The starting design is a 124-residue nanobody that finds no reliable position on its target, a disks large-associated protein 4-like sequence from Macrobrachium, possibly a single domain. All structures and binding outcomes here are computed by a model, not measured.

Target: METRTKEIEQEKDGSLFLRIVEKEVTELRELINTAESDLGTFGDQVSEEVQGKVLAAIGKARLLSSQKIEQFRGLCQQNIDGPKGDEPAIIAADLAGFWDMVSIQVDNVRQLFKEVGDLKNKG

Starting nanobody: QVQLQESGGGLVQAGGSLRLSCTVSGRIPSNSDMGWFRQAAGKGREFVAAMEYDDGETYHTDSVKGRFTISKDSAKNTMYLQMNSLKPEDTAVYYCAHLSRSSEDSGGKSHLNWGQGTQVTVSS

Folding the sequences together gives this model.
Amino acid sequence: METRTKEIEQEKDGSLFLRIVEKEVTELRELINTAESDLGTFGDQVSEEVQGKVLAAIGKARLLSSQKIEQFRGLCQQNIDGPKGDEPAIIAADLAGFWDMVSIQVDNVRQLFKEVGDLKNKG
Amino acid sequence: QVQLQESGGGLVQAGGSLRLSCTVSGRIPSNSDMGWFRQAAGKGREFVAAMEYDDGETYHTDSVKGRFTISKDSAKNTMYLQMNSLKPEDTAVYYCAHLSRSSEDSGGKSHLNWGQGTQVTVSS
Repeated sequence: METRTKEIEQEKDGSLFLRIVEKEVTELRELINTAESDLGTFGDQVSEEVQGKVLAAIGKARLLSSQKIEQFRGLCQQNIDGPKGDEPAIIAADLAGFWDMVSIQVDNVRQLFKEVGDLKNKG
Repeated sequence: QVQLQESGGGLVQAGGSLRLSCTVSGRIPSNSDMGWFRQAAGKGREFVAAMEYDDGETYHTDSVKGRFTISKDSAKNTMYLQMNSLKPEDTAVYYCAHLSRSSEDSGGKSHLNWGQGTQVTVSS
């Protein structure tokens, strides 16, 4: 009689993933803005190594947002729109698999910003 | 639009190795990702490994990290998945995939292309 307390995971479709993506993009933009502001304020007070790591983190976050996440948005829209002509359908499972790949890259970028924050605070 | 053809699947004992190939016909656009996904019976398709084709940066799901290696031979227009230390849990149909944005005149539409898949069976 007792059912599990965990919520049943709902299969995510393109519309749900688009909302997830917008949250991720907003968070990446906030990280970029903070890092750029810190460079303008404290850039001459940290080593060239730290400056380089901050710039690399910003560059990777921008590339991720403009390339990988835009590619994923396109897949989400194809799922919403449905197949055209003889093209294979983009199904929810395809989106989940691709998001797993994108999420690894997002997490890597967040870690870069964390490492930069730690170095700046020590310097 | 690229066309993808996988090969190299088969039956192998646990602990063994296998190398999958994905040969691409057609021009691979800039900003392409090439990758491998797999689908076990009764499950959804899951990400295995991918490469940013132009610069060779690679990504792997955690369960295959250190065991699987993705690589390419640009002269042959072929991507590989080297699978070592195979486990029965790796049994699946493996799909090669290509993802790119279309040309600018397509309004930024993404193109996801799949191969037909190749069966990998790992016996205990």

Numbering runs sequentially along each chain rather than following an antibody scheme. Each trial makes substitutions in the parent, the best nanobody so far.

## Trial 1: position 33

What does Asp33→Leu in CDR1 do?

Prediction: The variant is expected to be a weaker binder and is dropped. Neither version has a dependable pose, so contacts cannot explain the difference.

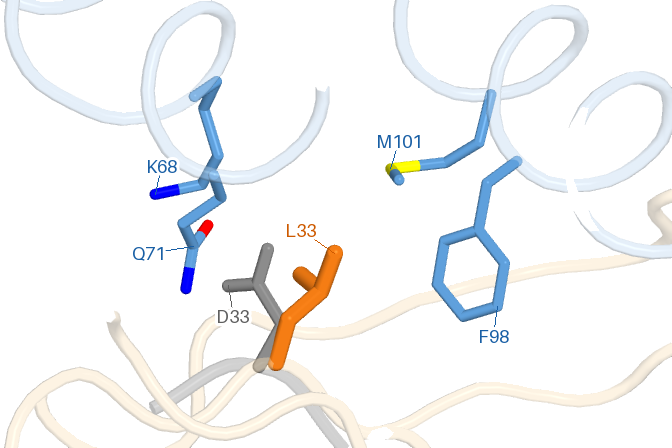
Asp33→Leu, old side chain gray and new orange, with target Lys68, Gln71, Phe98 and Met101 in blue. Here and below, any dashes link polar atoms that lie close in one sampled model; the text follows the consensus of the predictions, so the two can differ.

## Trial 2: positions 53 and 109

How do Tyr53→Trp in CDR2 and Lys109→Tyr in CDR3 fare together?

Prediction: The pair comes out far ahead and becomes the parent. The nanobody now has a defined pose, with Tyr109 lying against target Gln77, Gln78, Asp81 and Lys84 and hydrogen-bonding to Asp81. A broad ring with a hydroxyl plausibly suits this polar patch. Trp53 makes no lasting contact, though neither substitution is tested alone.

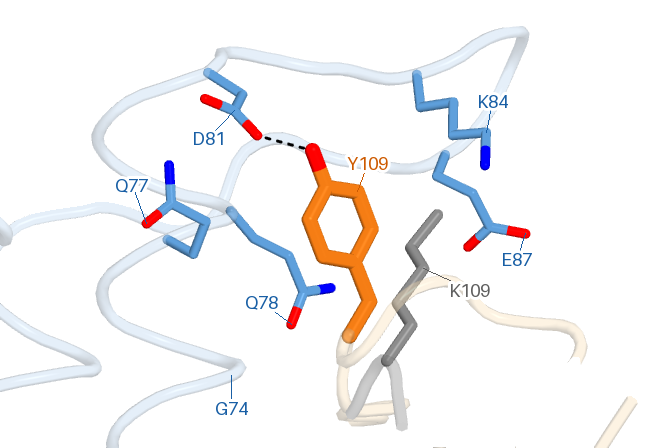
Lys109→Tyr with target Gln77, Gln78, Asp81 and Lys84.

## Trial 3: positions 99 and 101

What follows from Leu99→Gln and Arg101→Ser in CDR3?

Prediction: This design is predicted to bind worse, so the parent stays. Leu99 touches target Gln71, Leu75 and Phe98, whereas glutamine loses Leu75. Ser101 replaces arginine's packing against target Gln71 with a hydrogen bond. A polar amide may fit poorly beside hydrophobic residues, but either change could be responsible.

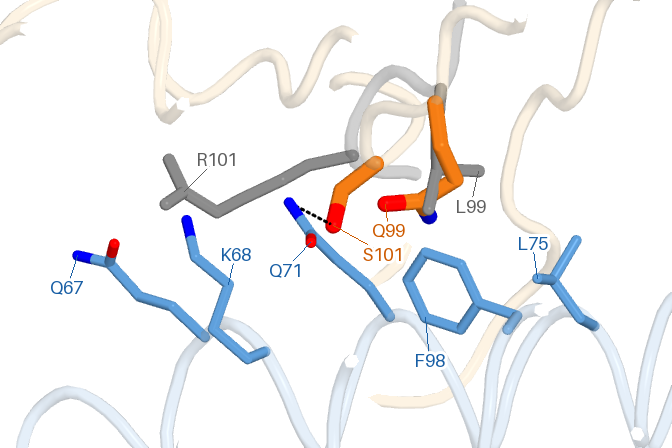
Leu99→Gln and Arg101→Ser with target Gln71, Leu75 and Phe98.

## Trial 4: position 101

What happens with Arg101→Leu alone?

Prediction: It scores far below the parent and is discarded. Arginine rests against target Gln71, and with leucine the nanobody has no reliable placement. That contact alone hardly explains so large a drop.

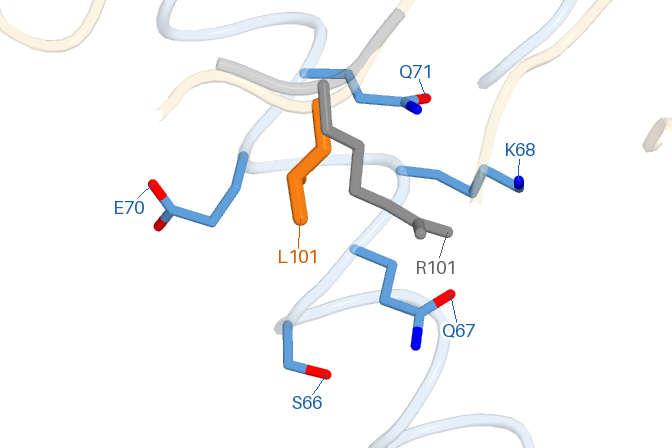
Arg101→Leu with target Gln67, Glu70 and Gln71.

## Trial 5: positions 33 and 110

How does Asp33→Trp fare alongside Ser110→Asn in CDR3?

Prediction: The result is about level, and the parent is kept. Trp33 trades a salt bridge with target Lys68 for hydrophobic contact with Phe98 and Met101. Asn110 keeps serine's contacts and adds hydrogen bonds to target Gln71 and Gln78. Meanwhile, binder Tyr109 shifts from target Gln77 and Asp81 to Glu87. Gains and losses may cancel.

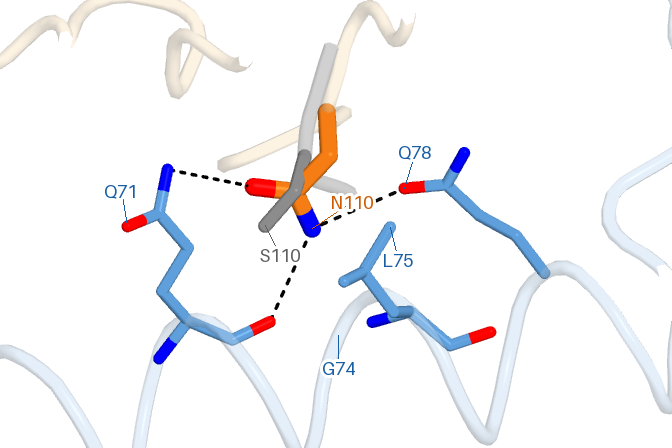
Ser110→Asn with target Gln71, Gly74, Leu75 and Gln78.

## Trial 6: position 108

What is the effect of Gly108→Lys in CDR3?

Prediction: The design is expected to be a stronger binder and becomes the parent. Glycine only grazes target Gly74, while lysine reaches Gln77 and forms a salt bridge with Asp81. Its length and positive charge probably help here. Binder Arg101 also gains contact with target Glu70.

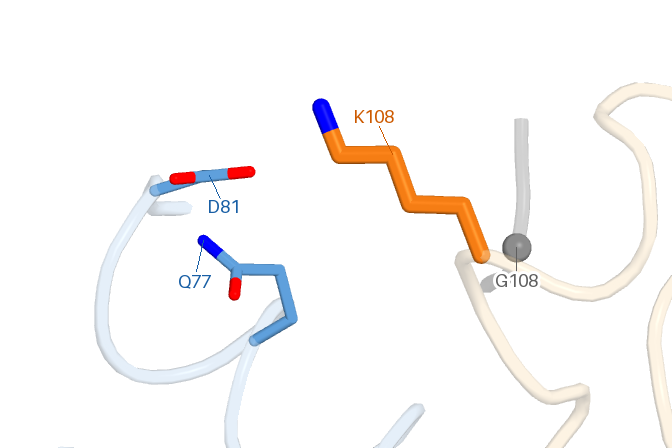
Gly108→Lys with target Gln77 and Asp81.

## Trial 7: positions 99 and 112

Where do Leu99→Ile and Leu112→His, both in CDR3, leave the design?

Prediction: It falls far behind the parent, which stays. Both leucines touch target Leu75 and Phe98, and Leu112 also reaches target Ile90 and Asp94. The variant has no dependable pose. Altered branching at 99, polarity at 112, or both may disrupt this hydrophobic cluster.

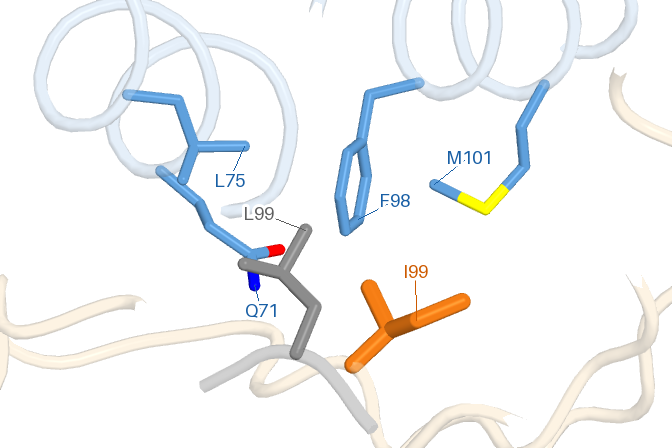
Leu99→Ile with target Gln71, Leu75 and Phe98.

## Trial 8: positions 33 and 99

What comes of Asp33→Glu with Leu99→Phe?

Prediction: The variant is predicted to bind far worse and is dropped. In the parent, Asp33 pairs with target Lys68, and Leu99 fits among target Gln71, Leu75 and Phe98. The variant cannot be placed reliably. Glutamate preserves the charge, so the bulky ring is the likelier cause.

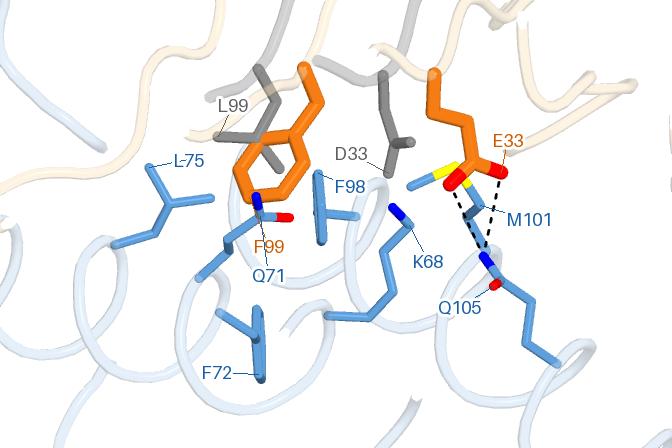
Leu99→Phe and Asp33→Glu with target Lys68, Gln71, Leu75 and Phe98.

## Trial 9: positions 101 and 110

How do Arg101→Leu and Ser110→Thr compare with the parent?

Prediction: They come out ahead, and both are carried forward. Leu101 keeps arginine's contact with target Glu70 but not Gln71. Thr110 retains serine's hydrogen bonds to the target's Gln71 backbone and Gln78 and its packing against Gly74 and Leu75. It also packs against Gln71, perhaps thanks to its extra methyl group.

Elsewhere, binder Tyr109 gains a hydrogen bond to target Glu87 and binder Arg45 meets target Asp94, while binder Lys108 loses its contacts with target Gln77 and Asp81. Given trial 4, leucine's effect at 101 seems to depend on its surroundings, which now include Lys108 and Thr110.

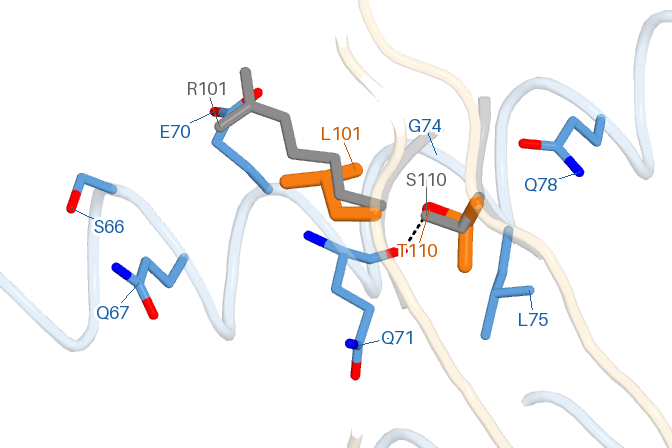
Ser110→Thr and Arg101→Leu with target Glu70, Gln71, Leu75 and Gln78.

## Trial 10: position 33

What does Asp33→Glu do by itself?

Prediction: Expected binding is about the same, so aspartate stays. Glutamate keeps the salt bridge to target Lys68, touches Met101 and hydrogen-bonds to Gln71 and Gln105. Binder Glu52 and Tyr109 each lose some packing, possibly offsetting this. The result points further to Phe99 as the problem in trial 8.

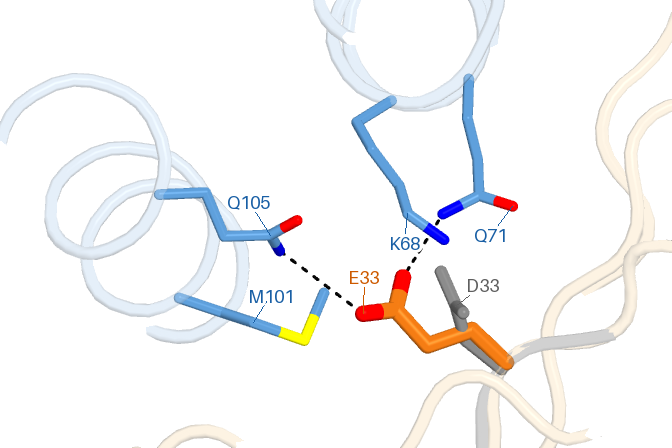
Asp33→Glu with target Lys68, Gln71, Met101 and Gln105.

## Trial 11: positions 99 and 109

What results from Leu99→Val with Tyr109→Met?

Prediction: This is expected to be a much weaker binder and is set aside. The shorter valine keeps target Phe98 but loses Gln71. Methionine holds none of tyrosine's contacts with target Gln78, Lys84 and Glu87, and lacks its hydrogen-bonding hydroxyl. Either loss could matter.

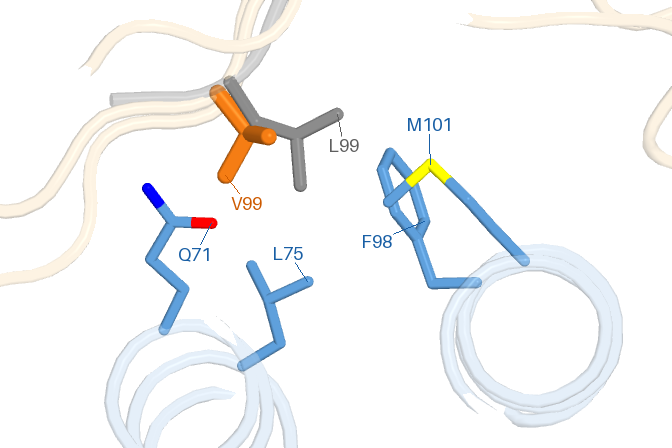
Leu99→Val with target Gln71, Leu75 and Phe98.

## Trial 12: position 103

How does Ser103→Asp in CDR3 fare?

Prediction: It scores about level with the parent and is not adopted. Neither residue engages the target steadily, which probably explains why the added charge matters little.

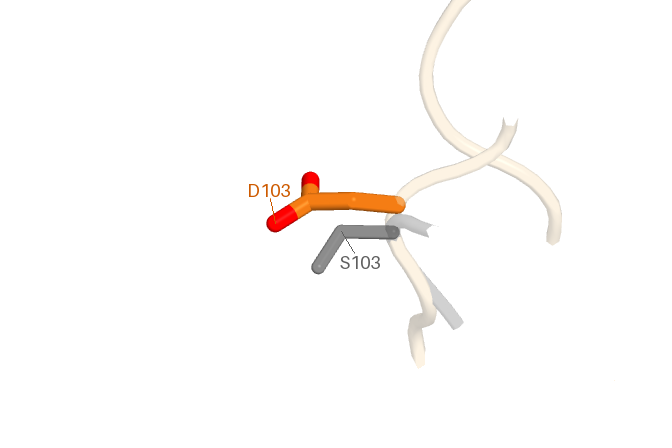
Ser103→Asp, with no target residue close enough to be drawn.

## Trial 13: positions 33 and 101

What do Asp33→Gln and Leu101→Ser do together?

Prediction: Modelled binding is essentially unchanged, and the parent remains. Gln33 still leans on target Lys68 but cannot form the salt bridge. Ser101 gives up target Glu70 and only brushes Gln71. Neither lost interaction appears essential in this parent.

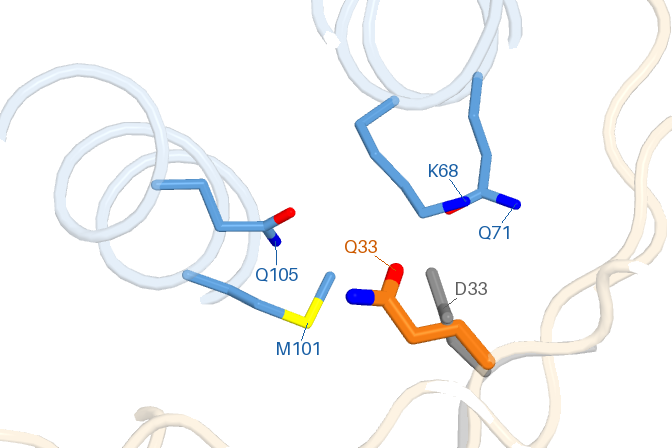
Asp33→Gln with target Lys68, Gln71, Met101 and Gln105.

## Trial 14: positions 33 and 99

How does the design respond to Asp33→Gly and Leu99→Asp?

Prediction: It comes out far behind, and neither substitution is kept. No reliable pose remains. Glycine removes the side chain that meets target Lys68, while aspartate would put a charge where leucine touches target Gln71 and Phe98. Burying that charge is probably costly, though the two effects are not separated.

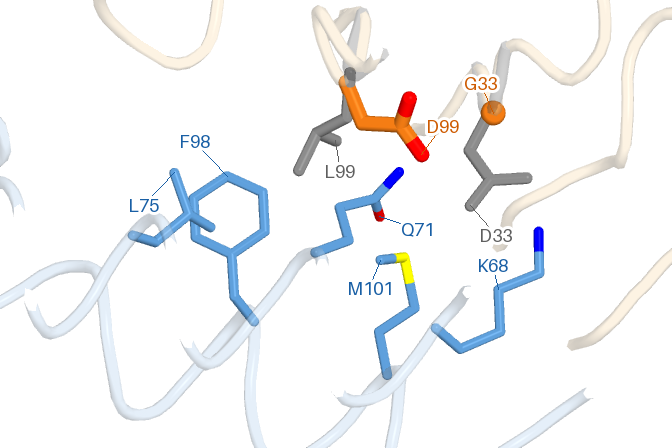
Leu99→Asp and Asp33→Gly, laid onto the parent's pose, with target Lys68, Gln71 and Phe98.

## Trial 15: positions 99 and 108

What is the outcome of Leu99→Tyr with Lys108→Ile?

Prediction: The pair scores far below the parent and is dropped. Tyr99 keeps target Phe98 but exchanges Gln71 for Met101. Position 108 only skims the target with either residue. Binder Arg45, Leu112 and Trp114 lose packing against target Asp94, Ile90 and Phe98 respectively, suggesting that the larger ring unsettles the surrounding interface.

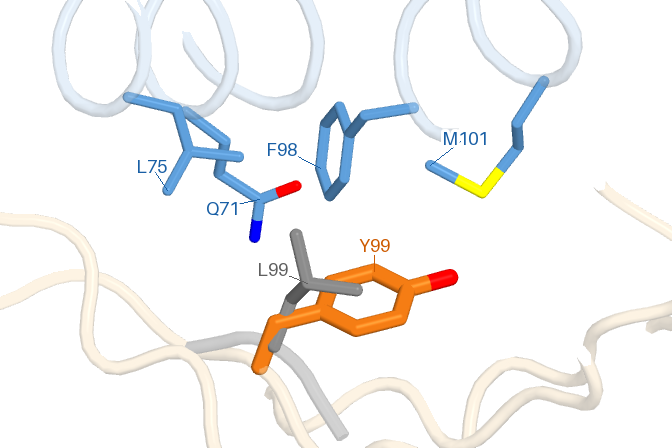
Leu99→Tyr with target Gln71, Leu75, Phe98 and Met101.

## What the target wants

The best design comes from trial 9 and carries Tyr53→Trp, Arg101→Leu, Gly108→Lys, Lys109→Tyr and Ser110→Thr. It has a confidently modelled interface and is predicted to bind far better than the start.

Final nanobody: QVQLQESGGGLVQAGGSLRLSCTVSGRIPSNSDMGWFRQAAGKGREFVAAMEWDDGETYHTDSVKGRFTISKDSAKNTMYLQMNSLKPEDTAVYYCAHLSLSSEDSGKYTHLNWGQGTQVTVSS

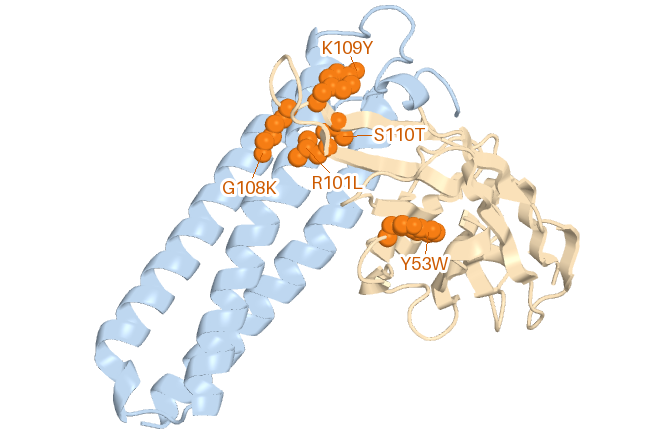
The final complex, target pale blue and binder pale orange, with side chains that differ from the start as orange spheres.

The predictions favor hydrophobic cover for target Leu75, Phe98 and Met101, supplied by binder Leu99, Leu112, Ala50 and the framework's Phe37, Phe47 and Trp114. Nearby, they favor designs with tyrosine at 109, against target Gln78, Lys84 and Glu87, and a small hydrogen-bonding residue such as threonine at 110. Binder Arg45, Glu52 and Glu57 form salt bridges with target Asp94, Lys68 and Lys60 respectively, though no trial tests them.

Other binder positions look more flexible. Position 33 accepts aspartate, glutamate or, in a paired change, glutamine, and the preference at 101 depends on context. Lysine at 108 improves predicted binding when introduced, although its salt bridge does not persist.

Above all, the predictions argue against replacing Leu99. Every variant with a smaller, differently branched, aromatic, polar or charged residue there falls behind, although each also carries a second substitution.